The target is an (S)-ureidoglycine aminohydrolase cupin domain-containing protein from Roseobacteraceae.

Target sequence: MTAAAGQGAFCPQTDIPNPETPMSLLVPLDPSPDFAPKEATAAPERLLEGAPSFKTWELDTALAEAAKWGKIRTGIWEATAGKTISIKGETFEFCHILSGRCEISEDGGETHVFGAGDSFVMKPGFTGSRNTLETVKKIFVIAS

Starting nanobody, numbered sequentially along the chain: EVQLVESGGGLVQAGGSLRLSCVASGITEPLRFLAWYRQPPGNERDWVATIYQTETRYADSVKGRFTVSRDNAKNTLYLQMNSLEPEDTATYYCWDMLRDIWGQGTLVTVSS

Modelled complex:
């Protein structure tokens, strides 16, 4: 019964990562990343109101380059107040709002307000606008 | 297949005017999301103007001098350029933002 207490030698874990082999294929997303973001402002052809600035933290650029079924980007995005044109073309985008508040308006359709805890998808072919009312931080997944 | 062809460029003296055309072919839907860009010699492309649905917006450097319009029956985007300055010298491109398609460009040279 307690023979299950028999011990195989437990080797101490001294795994030093092979520089060519990642430690894990499970990558947690930190909503408050500790590395520097890529910073940008609204593309002028898309700017409608204000002067929003953007910060993008890419979770794993190696996955984005190596995926067999297309380019997949994941990460954290932050935008200050302002309004921009949103055209997805052939891109799929999933968003989960961590904080802030925005309106997403579809051309010829409805306007939806999203805040913390809300999620939405913009399918290929989407055209419309995003009006950031309070600085938004979101998780994104983009397939293209 | 969709193609954009710009025309109407040329040599003009400062203070003059030109009208550029961007003709789309292979389109089955109206032109809705279009921009003009320009590339001055030795520089990157700069935004000039956008038509987004019924709204038009302009770069500060051309506001009041340039006007964008379109003729959906002809699948054509226009850029009327007035009061031209030597700084307006560039190759001008139209861009279909929805389809991500650029024209080949038309050269505008403004002499002093």
């Amino acid at each position: 019964m307690t023979a299950a207490a028999g011990q195989g030698a437990f080797c101490p874990q001294t795994d030093i990562p092979n520089p060519e082999t990642p430690m894990s294929l499970l990558v947690p997303l930190d909503p408050s990343p500790d590395f520097a973001p890529k910073e940008a402002t609204a593309a002028p052809e898309r700017l409608l109101e204000g002067a929003p600035s953007f910060k993008t933290w890419e979770l794993d650029t190696a996955l984005a380059e190596a995926a067999k079924w297309g380019k997949i980007r994941t990460g954290i995005w932050e935008a200050t107040a302002g309004k921009t044109i949103s055209i997805k073309g052939e891109t799929f985008e999933f968003c989960h709002i961590l904080s802030g508040r925005c309106e997403i308006s579809e051309d010829g359709g409805e306007t939806h307000v999203f805040g913390a805890g809300d999620s939405f998808v913009m399918k290929p072919g989407f055209t419309g606008s995003r009006n950031t009312l309070e600085t938004v931080k979101k998780i994104f997944v983009i397939a293209s | 297949e969709v193609q954009l062809v710009e025309s109407g460029g040329g040599l003009v003296q400062a203070g003059g005017s030109l009208r550029l055309s961007c003709v789309a072919s292979g389109i089955t839907e109206p032109l809705r999301f279009l921009a003009w860009y320009r590339q001055p010699p030795g520089n990157e492309r700069d935004w000039v103007a956008t038509i987004y649905q019924t709204e038009t917006r302009y770069a500060d450097s051309v506001k009041g001098r340039f006007t964008v319009s379109r003729d959906n029956a002809k699948n054509t985007l226009y850029l009327q350029m007035n009061s031209l300055e030597p700084e307006d010298t560039a190759t001008y491109y139209c861009w279909d933002m929805l389809r991500d398609i650029w024209g080949q460009g038309t050269l505008v040279t403004v002499s002093s």

All structures and binding outcomes described here are computed, and none has been measured.

Could T50V/Y52P/M97T give the binder a tighter hold on the target? In the starting design, which serves as the baseline, T50 of CDR2 hydrogen-bonds to the backbone of target E45. Nearby Y52 rests against target L48, I85 and D107 and hydrogen-bonds to D107 and the G128 backbone. M97 of CDR3 lies against target E45 and I87.

No, the predicted hold is far looser, and the baseline stands. The variant cannot be placed reliably on the target, so its contacts are unknown. Valine lacks threonine's hydroxyl, proline removes the aromatic ring and constrains the loop, and threonine is shorter and more polar than methionine. Any of these could be responsible.

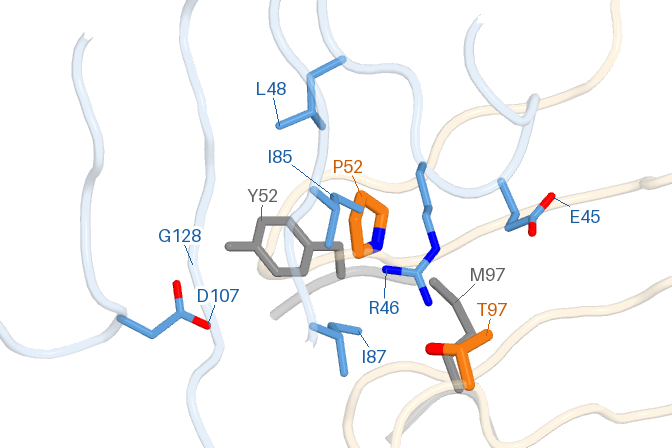
Y52P and M97T laid onto the baseline's pose near target E45, L48, I85, I87 and D107, with old side chains gray, new ones orange and target residues blue. Here and below, any dashes link polar atoms that lie close in one sampled model; a bond that most other predictions lack is treated as absent in the text.

How should M97N, which changes only the CDR3 methionine lying against target E45 and I87, be ranked against the baseline?

Far below it in predicted binding, so M97 stays. No dependable bound structure emerges. Because this substitution comes alone, it shows that position 97 matters. A short, polar amide probably cannot replace the nonpolar surface that methionine offers, and it is costly to bury without hydrogen-bond partners.

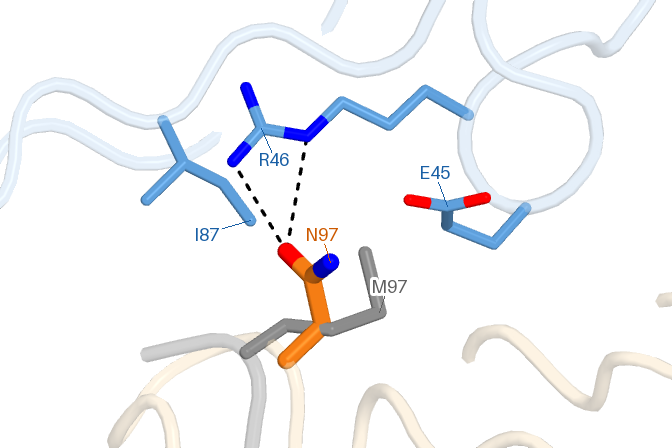
M97N with target E45, R46 and I87.

Consider the claim that F33S/A35R/R57F would impair recognition of the target. In CDR1, F33 covers target I87 and T127, while A35 only grazes E45. R57 of CDR2 leans on target L48 and hydrogen-bonds to the backbone of L47 and L48. Is the claim true?

True: recognition is predicted to be severely impaired, and the variant is dropped. Its position on the target is uncertain. Serine gives up a hydrophobic ring, arginine may be too large for position 35, and phenylalanine cannot donate arginine's side-chain hydrogen bonds, but these effects cannot be separated.

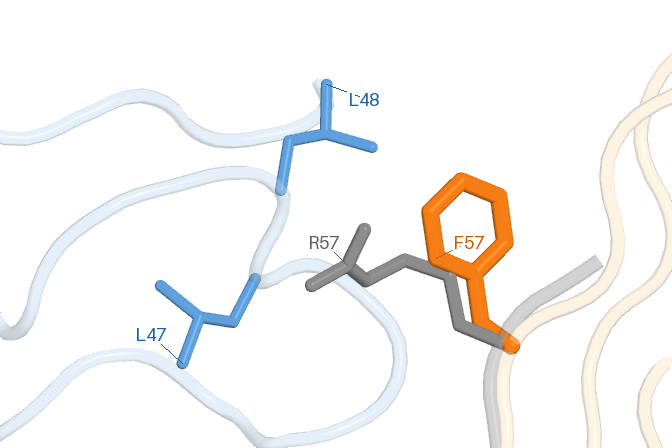
R57F laid onto the baseline's pose beside target L47 and L48.

In terms of binding, is T50R/Y52M/R57F an improvement or a regression? These CDR2 residues all hydrogen-bond to the target's backbone: T50 at E45, Y52 at G128, and R57 at L47 and L48. Y52 also contacts target L48, I85 and D107.

A large predicted regression, so the baseline is unchanged. There is no trustworthy complex to inspect. Methionine and phenylalanine could still make nonpolar contacts, but they probably forfeit the hydrogen bonds, and a long arginine may not fit where threonine sits close to the target's main chain.

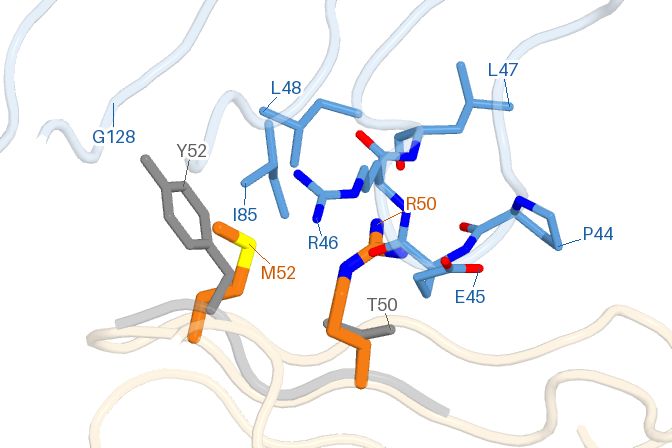
T50R and Y52M laid onto the baseline's pose near target P44 to L48, I85 and G128.

Should D100N go into an affinity-maturation round? D100 belongs to CDR3 and makes no lasting contact with the target.

It is optional, since predicted binding seems unaffected, and it is not carried forward. N100 makes no lasting contact either, which likely explains why losing the charge matters so little. Elsewhere, binder R57 gains packing against target L47 without evident benefit.

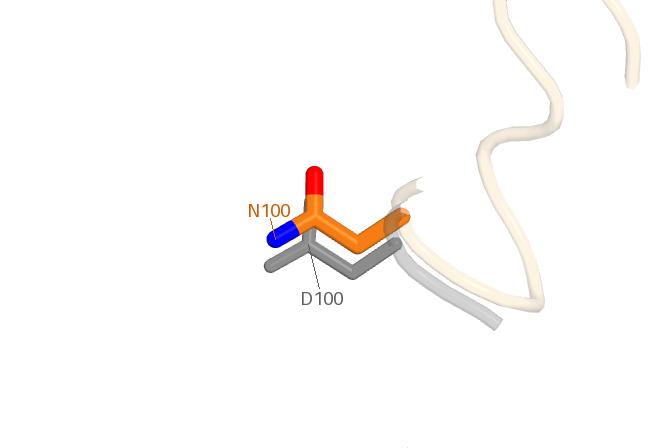
D100N, with no target residue near enough to be drawn.

Put plainly, does R32K help or harm binding? In the baseline, this CDR1 arginine only brushes target T127.

Neither, really: computed binding is about the same, and R32 is retained. K32 has no persistent partner on the target. Lysine keeps the positive charge, and there appears to be little contact to lose here in this baseline.

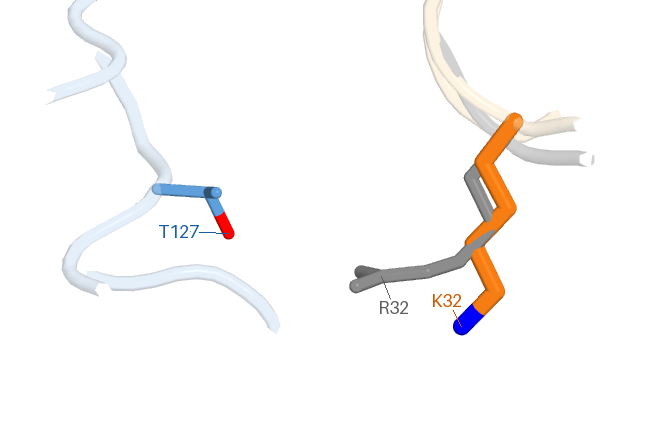
R32K with target T127.

Could A35L/Y52I/L98I tighten the binder's hold? A35 of CDR1 is in slight contact with target E45, as L98 of CDR3 is with I87, G89 and T127. Y52 packs against target L48 and I85 and hydrogen-bonds to D107 and G128.

No, the modelled hold is much looser, and the variant is set aside. It settles into no convincing position. Isoleucine at 52 has neither ring nor hydroxyl, making it a plausible cause, though the added bulk at 35 or the altered branching at 98 may contribute.

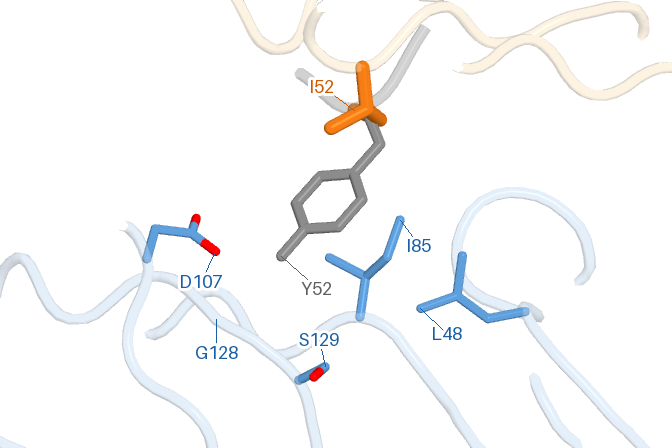
Y52I laid onto the baseline's pose among target L48, I85, D107, G128 and S129.

Where should F33I/A35S/E55M rank against the baseline? In CDR1, F33 sits on target I87 and T127 and A35 just reaches E45. E55 of CDR2 makes only glancing contact with target L48.

Above it in predicted binding, and this variant becomes the baseline. I33 packs against target I85 and I87, trading T127 for a more hydrophobic partner. M55 settles onto target L48, while S35 still only grazes E45. Binder M97 gains contact with target R46, and framework Y37 loses its packing against E45. Better matching of nonpolar surfaces at 33 and 55 is a likely reason for the gain, although no single substitution can be credited.

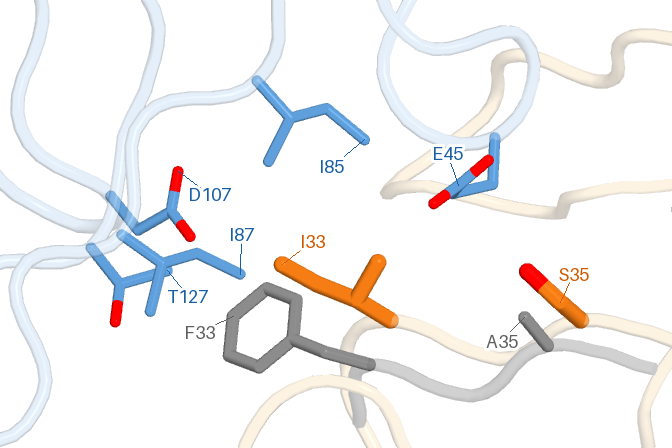
F33I and A35S with target E45, I85, I87, D107 and T127.

Is it true that M55Y would impair recognition of the target? It replaces the CDR2 methionine that now rests on target L48.

Not true; recognition is predicted to improve, and Y55 joins I33 and S35 in the baseline. The tyrosine keeps the contact with target L48, packs against E49 as well, and hydrogen-bonds to E49 and K83. Binder W95 loses its packing against target E45. Tyrosine probably suits this patch because its ring can cover the leucine while its hydroxyl engages the charged residues alongside.

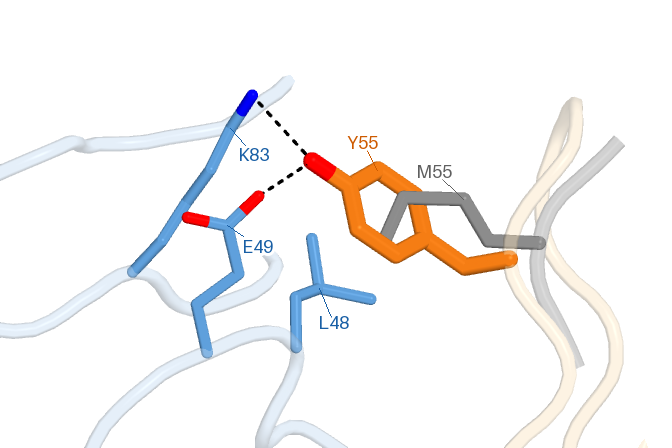
M55Y with target L48, E49 and K83.

Is M97L an improvement or a regression in binding? In the current baseline, this CDR3 methionine touches target E45, R46 and I87.

Neither; it is predicted to perform on par, and the baseline keeps M97. L97 packs only against target E45, but binder Y37, T50 and W95 also gain packing there, which may offset the lost contacts. Set beside M97N, this suggests that nonpolar character matters more at 97 than methionine's exact reach, since leucine and asparagine have similar shapes. The two are, however, made on different baselines.

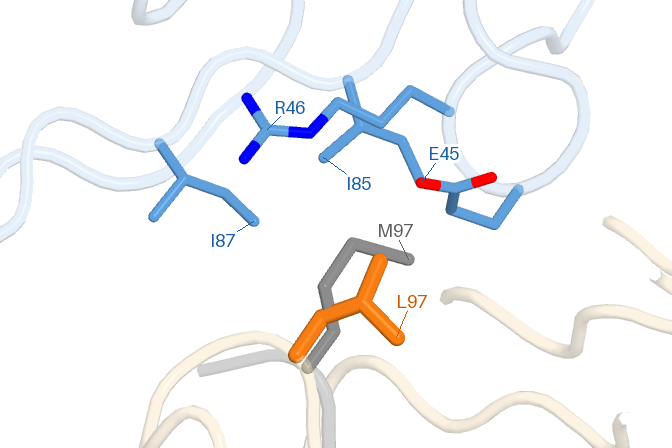
M97L with target E45, R46, I85 and I87.

Does T50K/Y52I/W95V belong in an affinity-maturation round? T50 hydrogen-bonds to the backbone of target E45, Y52 spans target L48, I85, D107 and G128, and W95 of CDR3 now only skims E45.

No; it is predicted to undermine binding badly and is not adopted. No reliable binding arrangement is found. Lysine might look like a good partner for a glutamate, but the existing bond is to the main chain, which a long side chain may be poorly placed to reach. Losing the aromatic rings at 52 and 95 could equally explain the result.

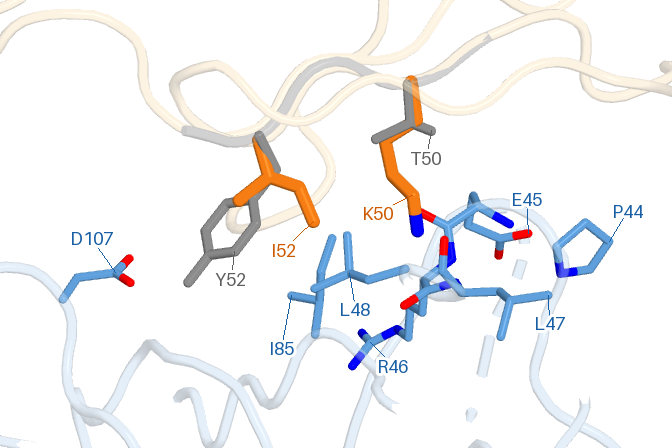
T50K and Y52I laid onto the baseline's pose near target P44 to L48, I85 and D107.

In plain terms, does R32W/Y52V/Y55F help or harm binding? In this baseline, R32 forms a salt bridge with target D107, Y52 hydrogen-bonds to D107 and G128, and Y55 hydrogen-bonds to E49 and K83. Both tyrosines also lie against target L48.

It harms predicted binding greatly, so the baseline holds. The complex is too uncertain to read contacts from. Each substitution removes a charged group or a hydroxyl, so the likely cost is the combined loss of polar bonds, along with the ring at 52.

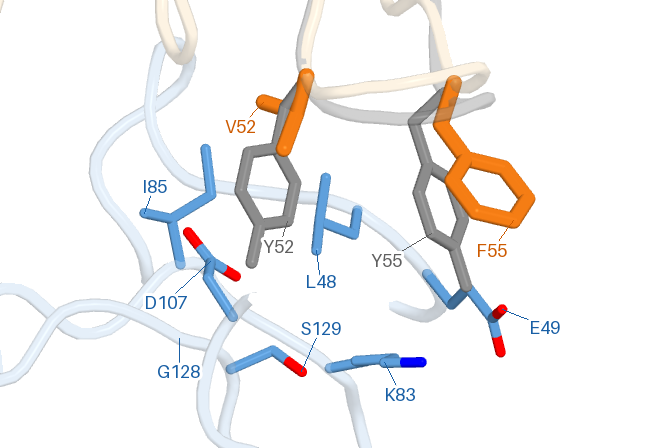
Y52V and Y55F laid onto the baseline's pose near target L48, E49, K83, I85, D107 and G128.

Could Y52H alone give the binder a firmer grip? The tyrosine packs against target L48, I85 and D107, with hydrogen bonds to D107 and the G128 backbone.

No, the computed grip is far weaker, and Y52 stays. H52 still touches and hydrogen-bonds to target D107, but the contacts with L48, I85 and G128 are gone. Neighboring binder residues shift too: R32 loses its salt bridge and Q53 its hydrogen bond to target D107, and Y55 loses its bond to E49. New contacts from binder R32, I33 and Y55 to target G125, T127 and I85, respectively, do not compensate. Histidine seems too short and polar to span this site, and tyrosine may also help hold its neighbors in place.

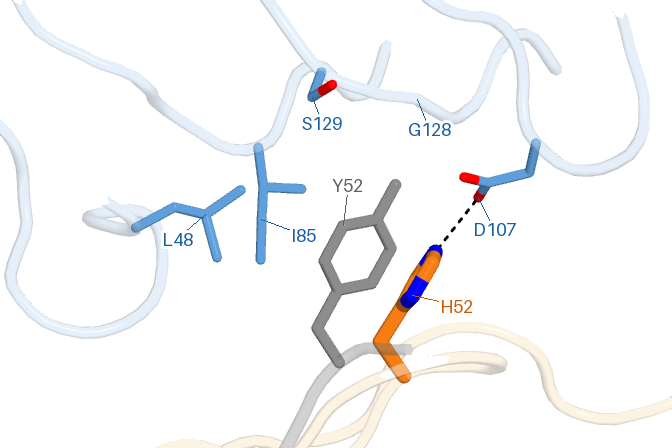
Y52H with target L48, I85, D107, G128 and S129.

How should Y52W/Y55F/W95F, which keeps each position aromatic, rank against the baseline? Besides packing against target L48, Y52 bonds to D107 and G128 and Y55 bonds to E49 and K83. W95 lightly touches target E45.

Far below it in expected binding, and the variant is discarded. It has no well-defined place on the target. Aromatic character alone appears insufficient: both tyrosine hydroxyls are lost, and tryptophan may be the wrong shape for position 52. The share due to W95F is unknown.

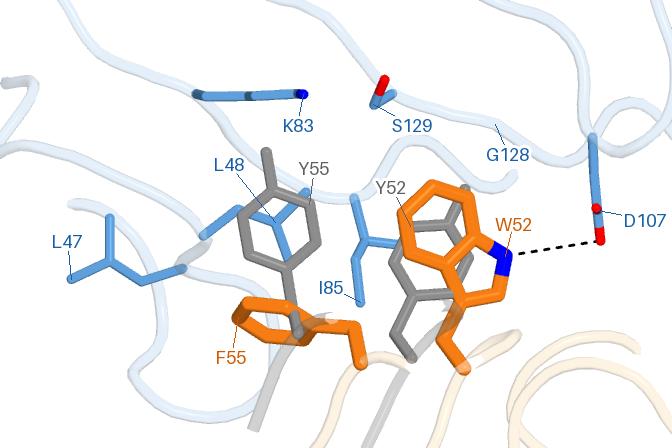
Y52W and Y55F with target L48, K83, I85, D107 and G128.

I33F/Y55E/M97R would impair recognition: true or false? I33 contacts target I85 and I87, Y55 engages L48, E49 and K83, and M97 lies against E45, R46 and I87.

True, predicted recognition falls sharply, and the baseline is kept. No credible bound structure results. I33F and Y55E restore starting residues and probably surrender earlier gains. Since the starting design does dock with those residues, suspicion also falls on M97R, which puts a charge at a position that seems to prefer a nonpolar side chain, though it is not tested alone.

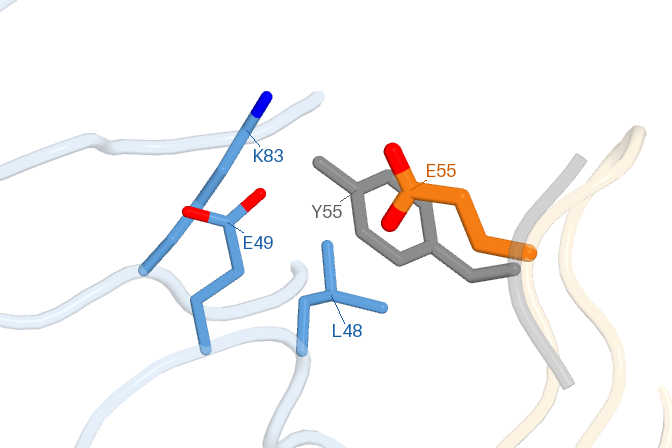
Y55E laid onto the baseline's pose beside target L48, E49 and K83.

The best design overall is therefore F33I/A35S/E55Y relative to the start. It is predicted to bind far better than the starting nanobody, and its interface is modelled with moderate confidence.

Final sequence: EVQLVESGGGLVQAGGSLRLSCVASGITEPLRILSWYRQPPGNERDWVATIYQTYTRYADSVKGRFTVSRDNAKNTLYLQMNSLEPEDTATYYCWDMLRDIWGQGTLVTVSS

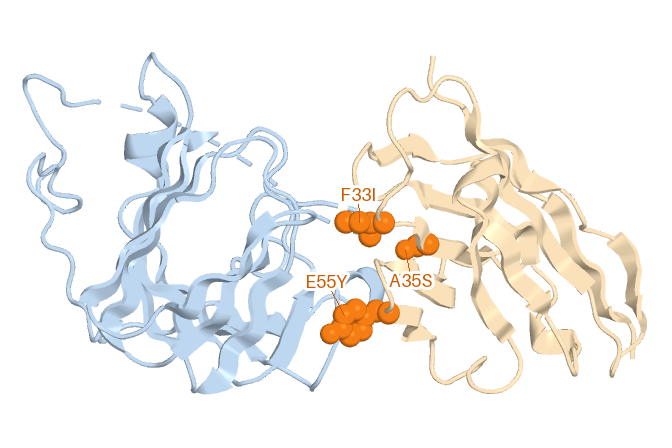
The whole final complex, with the target pale blue, the binder pale orange and the side chains changed by F33I/A35S/E55Y as orange spheres.

The predictions favor a binder that covers the target's hydrophobic L48, I85 and I87 while bonding to the polar groups around them. CDR2 carries much of this. Tyrosine is favored at binder position 52, where it links the hydrophobic patch to target D107 and G128, and at 55, where it links target L48 to E49 and K83. Position 97 does best with a nonpolar methionine or leucine, and isoleucine appears to suit 33, although its benefit is seen only in combination.

The best modelled interface also keeps binder T50 and R57 bonded to the target's backbone, R32 and Q53 paired with target D107, L98 against target I87 and T127, and framework Y37 and W47 at the target helix around E45. Their individual importance is not established.

The predictions argue against replacing Y52, even with histidine, and against polar or charged residues at 97. More tentatively, they disfavor combinations that strip hydrogen-bonding groups from CDR2 or put bulky side chains at 35 or 50. Conservative substitutions at positions with little target contact are expected to change little.